User: The target is a LIM zinc-binding domain-containing protein from unclassified Erysipelotrichaceae, possibly just one domain of it: MAKKIKTTNGWIAYMLNEKEILKLKEVHCFGSVCDSCNNHLTKGYYVPILNHCMCEHCFMDWEKISRYCERDVKYEQQNIKWFESWLVYLGNENRYNTR

The starting binder is a nanobody: QVQLQESGGGLVQAGGSLRLSCAVSGSIFDFVEMGWYRQAPGKQREFVASILFPGVTEYRDSVKGRFTISRDNAKNTVYLQMNSLKPEDTAVYYCNAADYEEDSVDELIHYWGQGTQVTVSS

Where do they meet?

Advisor: Mainly along the target helix carrying K81, E84, S85, V88 and Y89, with R95 and Y96 beyond it and K4 on a nearby strand. All three nanobody CDR loops and some framework take part. Numbering is sequential along each chain. The structures and effects here are a model's predictions, plausible but untested by experiment.

User: What does F31R do in the binder's CDR1?

Advisor: It is predicted to destabilize the complex greatly, leaving no reliable pose. F31 only grazes target K81, so lost packing explains little. Arginine may repel that lysine, or the loop may need phenylalanine for its shape.

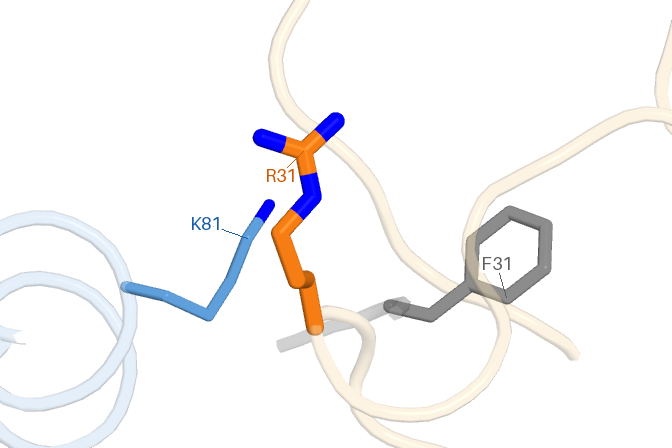
F31R laid onto the earlier pose near target K81, with the old side chain gray, the new one orange and target residues blue. Dashes in these pictures mark polar contacts in a single prediction; the text follows the consensus of the predictions, so the two can differ.

User: And V32S, next door?

Advisor: The model predicts strong destabilization and cannot place the binder confidently. V32 nestles among target K81, E84, S85 and V88, and its backbone hydrogen-bonds to S85. Small, polar serine probably fills that space poorly.

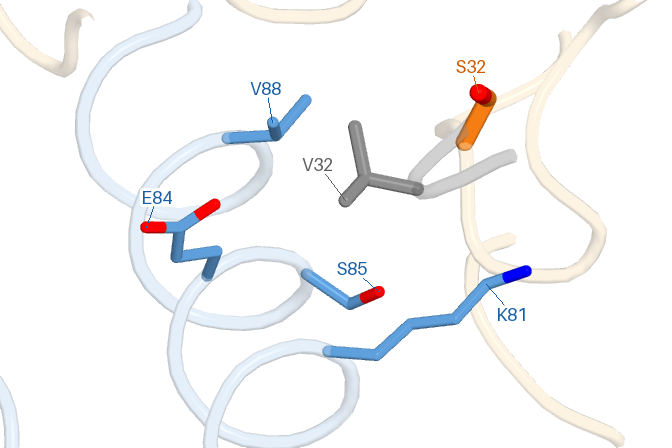
V32S with target K81, E84, S85 and V88.

User: How about D30Q with L52V?

Advisor: This design is predicted to be far less stable, with an uncertain pose. Originally, the backbone of D30 hydrogen-bonds to target K81, while L52 in CDR2 rests on target V88 and Y89. Valine may be too short to reach them, but either swap could be responsible.

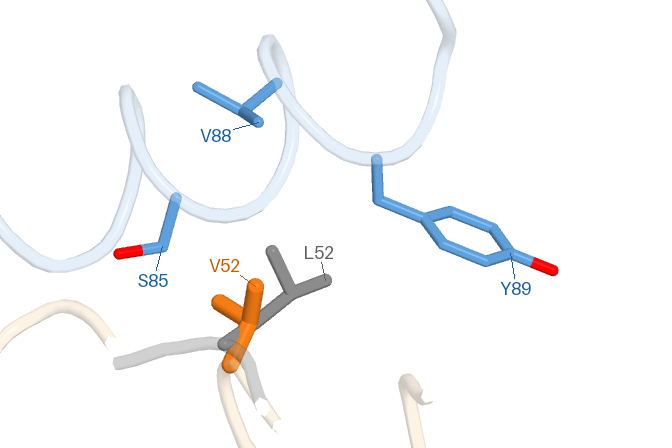
L52V with target S85, V88 and Y89.

User: What about F53W and P54F in CDR2?

Advisor: Together they are predicted to destabilize the complex severely, and no dependable pose emerges. F53 lies against target K81 and W82, and P54 against W82 and S85. Enlarging both may crowd the helix.

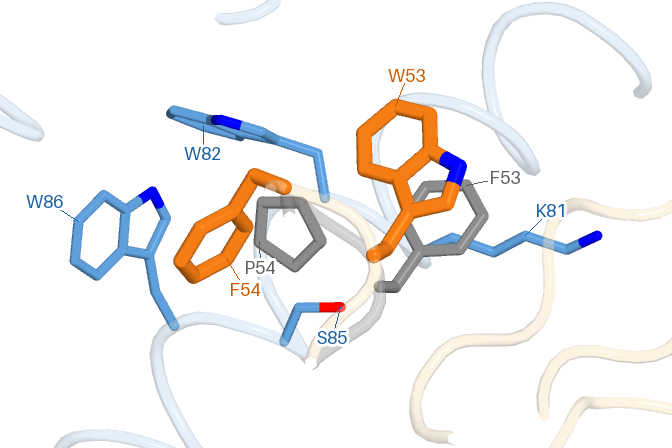
F53W and P54F with target K81, W82, S85 and W86.

User: And F53L alone?

Advisor: It is predicted to stabilize the complex, making this design the current lead. Leucine keeps the contact with target K81, trades W82 for S85, and gains a backbone hydrogen bond to S85. The smaller side chain may let the loop settle closer. Elsewhere, binder E58 leaves target Y89, and binder D99 moves away from the like charge of target E84.

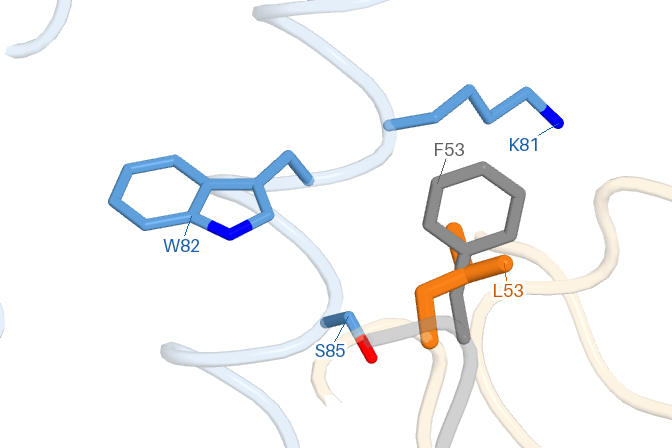
F53L with target K81, W82 and S85.

User: What if that lead takes V32T?

Advisor: The swap is predicted to destabilize the complex. Threonine keeps valine's contacts with target K81, E84 and S85, backbone hydrogen bond included, but loses V88. Its shape resembles valine's, so this and the serine result suggest that a hydroxyl suits the spot poorly.

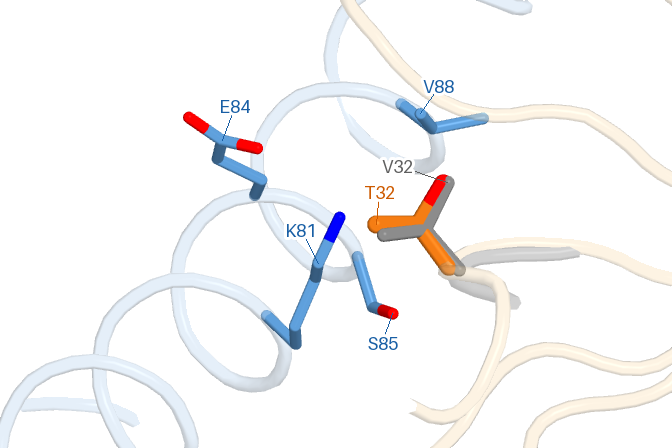
V32T with target K81, E84, S85 and V88.

User: How do L52Q and P54W fare?

Advisor: The prediction is a large loss of stability, without a trustworthy pose. In the lead, L52 covers target V88 and Y89, and P54 meets S85 and W86. Glutamine brings a polar group to a greasy patch and tryptophan adds much bulk, though their effects cannot be separated.

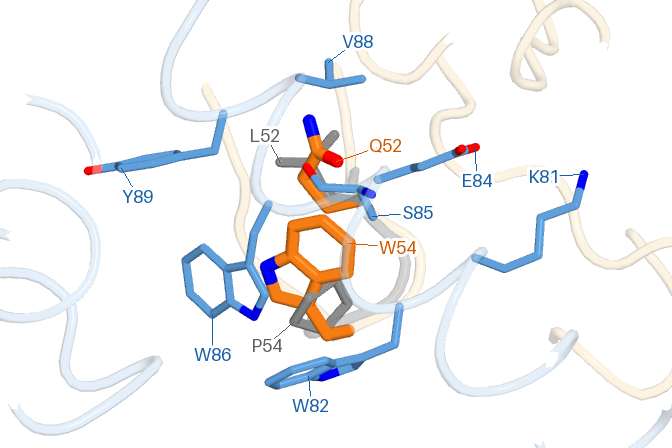
L52Q and P54W laid onto the earlier pose, near target S85, W86, V88 and Y89.

User: Over in CDR3, what does V105E do?

Advisor: Strong destabilization is predicted, and the binder's placement becomes uncertain. V105 sits against target K4, E84 and L87. Glutamate could in principle pair with K4, but repulsion from E84 and a charge beside L87 probably cost more.

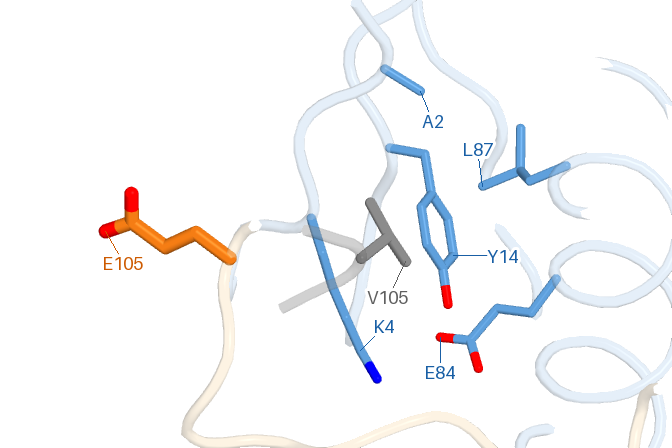
V105E laid onto the earlier pose, near target K4, E84 and L87.

User: And L108Y?

Advisor: It is predicted to destabilize the complex substantially. Tyrosine preserves leucine's packing on target V88 and even adds a hydrogen bond to E84, so the contacts do not explain the result. An extra hydrogen bond does not guarantee a better design.

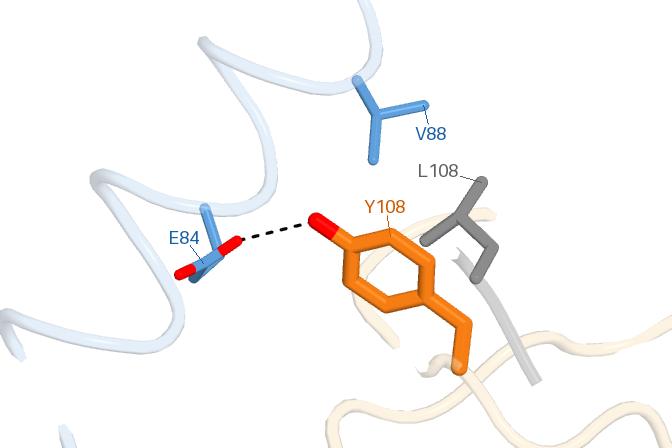
L108Y with target E84 and V88.

User: What happens with P54N?

Advisor: The complex is predicted to be much less stable, and the binder adopts a different pose. Where proline lies against target S85 and W86, asparagine instead hydrogen-bonds to the backbone of target E26. The original site seems to prefer a nonpolar residue here.

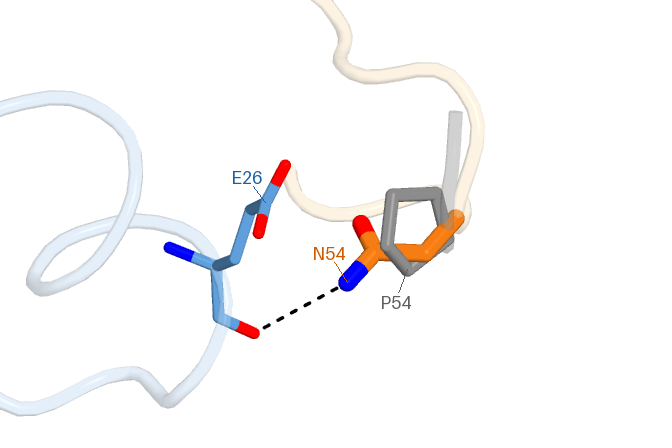
P54N near target E26, with the old binder laid onto the new pose.

User: What about P54I with E58S?

Advisor: The pair is predicted to stabilize the complex, so it joins F53L in the current lead. Isoleucine keeps proline's contacts with target S85 and W86, reaches Y89, and forms a backbone hydrogen bond to S85, plausibly through the NH that proline lacks. S58 retains glutamate's contact with target Y96, packs against R95 and hydrogen-bonds to its backbone.

Binder F29 also comes to rest on target Q77, while binder L53 and V56 give up packing on target S85 and W86, respectively. Neither swap can be credited alone.

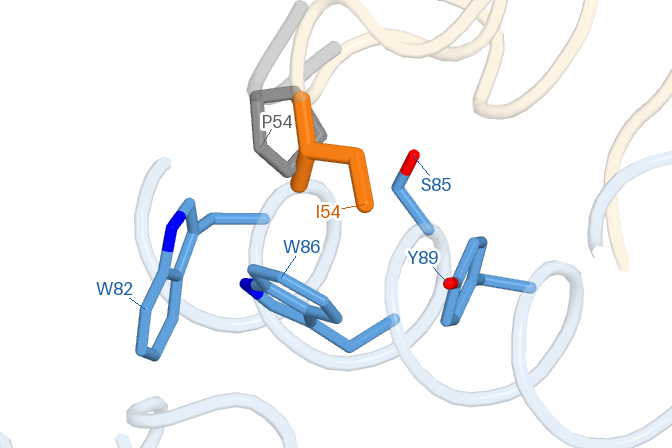
P54I with target W82, S85, W86 and Y89.

User: From there, what do F29Y and E101P do?

Advisor: Predicted stability is essentially unchanged, so the lead stays. Tyrosine lies on target Q77 as phenylalanine does, and position 101 only brushes target K4 with either residue. Binder V32 loses touch with target V88.

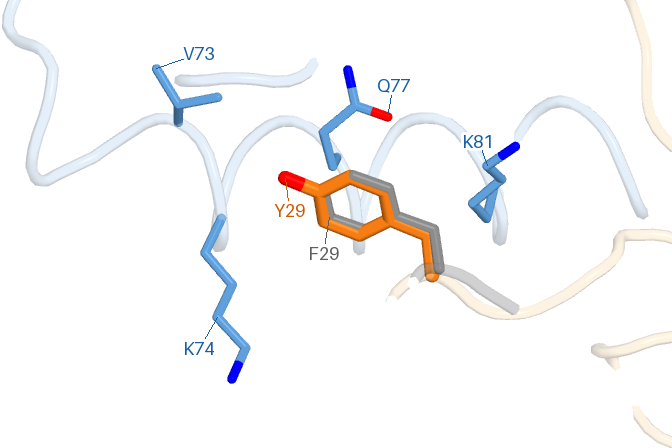
F29Y with target V73, K74, Q77 and K81.

User: And F29Y with D106E?

Advisor: The model predicts about the same stability as the lead. Y29 reaches target K74 as well as Q77, while neither acid at 106 makes a lasting target contact. Binder V32 again slips off target V88.

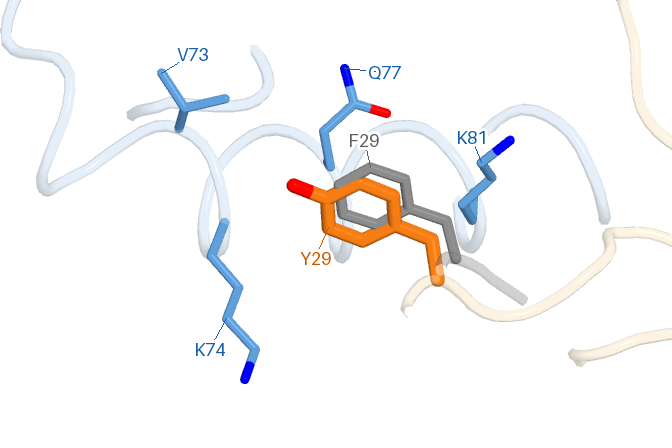
F29Y, from the design with D106E, near target K74 and Q77.

User: What does F29Y do by itself?

Advisor: It is predicted to be roughly neutral, and is not carried forward. Tyrosine adds target K74 to the Q77 contact, and binder V32 loses target V88. This suggests that E101P and D106E matter little, and that losing V88 may not fully explain the V32T result.

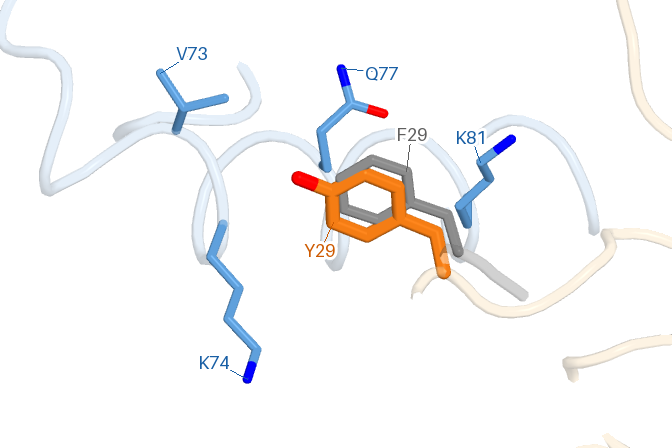
F29Y alone, with target V73, K74, Q77 and K81.

User: How about D99E and Y100K in CDR3?

Advisor: These swaps are predicted to destabilize the complex. E99 keeps the salt bridge to target K81 and avoids aspartate's closeness to E84, which has returned in the current lead. K100 still touches target E84 but loses tyrosine's packing on V88.

Elsewhere, binder F29 gains target K74, binder L53 gains target W82, and binder S50 switches its hydrogen bond from target Y96 to R95. Binder V32 loses target V88, and binder E102 loses its backbone bond to target K4. Reduced cover over V88 is a plausible cause, but neither swap is isolated.

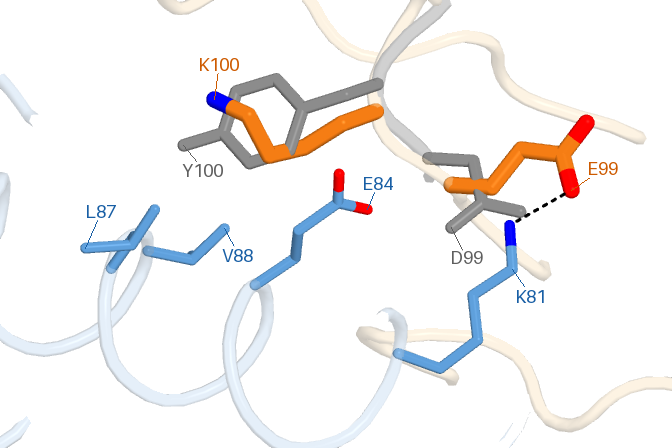
D99E and Y100K with target K81, E84, L87 and V88.

User: And Y100W with S104G?

Advisor: No appreciable change in stability is predicted, and the lead stands. Tryptophan keeps target E84 and V88, adds L87 and hydrogen-bonds to the E84 backbone. Position 104 only skims target K4 either way. Binder I54 trades target Y89 for W82, while binder V32 and E102 lose their contacts with target K81 and K4, respectively, perhaps offsetting the gains.

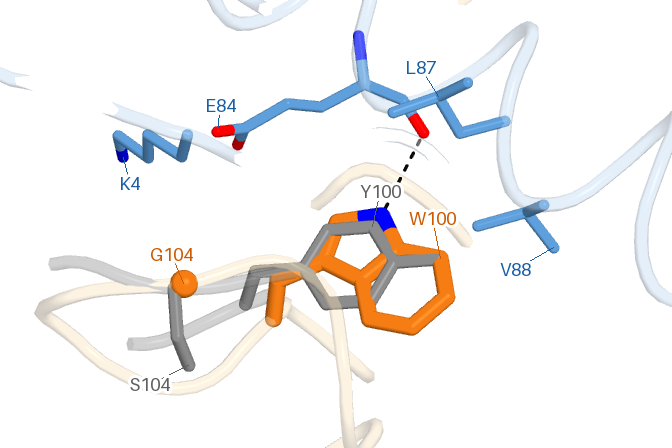
Y100W and S104G with target K4, E84, L87 and V88.

User: Which design is best overall?

Advisor: The one carrying F53L, P54I and E58S. It is predicted to form a far more stable complex than the starting nanobody, with a confidently modelled interface: QVQLQESGGGLVQAGGSLRLSCAVSGSIFDFVEMGWYRQAPGKQREFVASILLIGVTSYRDSVKGRFTISRDNAKNTVYLQMNSLKPEDTAVYYCNAADYEEDSVDELIHYWGQGTQVTVSS

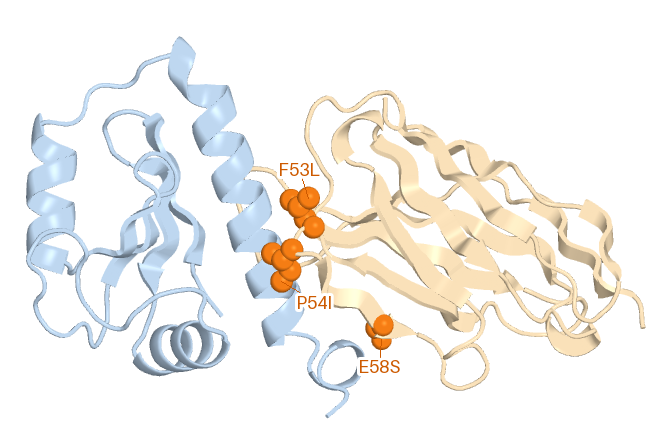
The final complex, with the target pale blue, the binder pale orange, and the side chains changed by F53L, P54I and E58S as orange spheres.

User: So what does this target want from a binder?

Advisor: The predictions favor snug, nonpolar cover along the target helix from K81 to Y89. On the binder, that means valine at 32 and medium-sized aliphatic residues at 52, 53 and 54, with the backbone at 32, 53 and 54 hydrogen-bonding to target S85. In CDR3, they favor an aromatic at 100 and leucine at 108 over target V88, and valine at 105 beside target L87.

Polar contacts flank this core. Binder D99 pairs with target K81, while binder E33, Y37, S50 and S58 engage target R95 and Y96. Binder positions 29, 101, 104 and 106 appear tolerant of the swaps tried.

The predictions disfavor polar or charged residues at binder positions 32, 54 and 105, arginine at 31 and tyrosine at 108. Large aromatics at 54 and replacements for L52 also look risky, though that evidence comes only from paired swaps.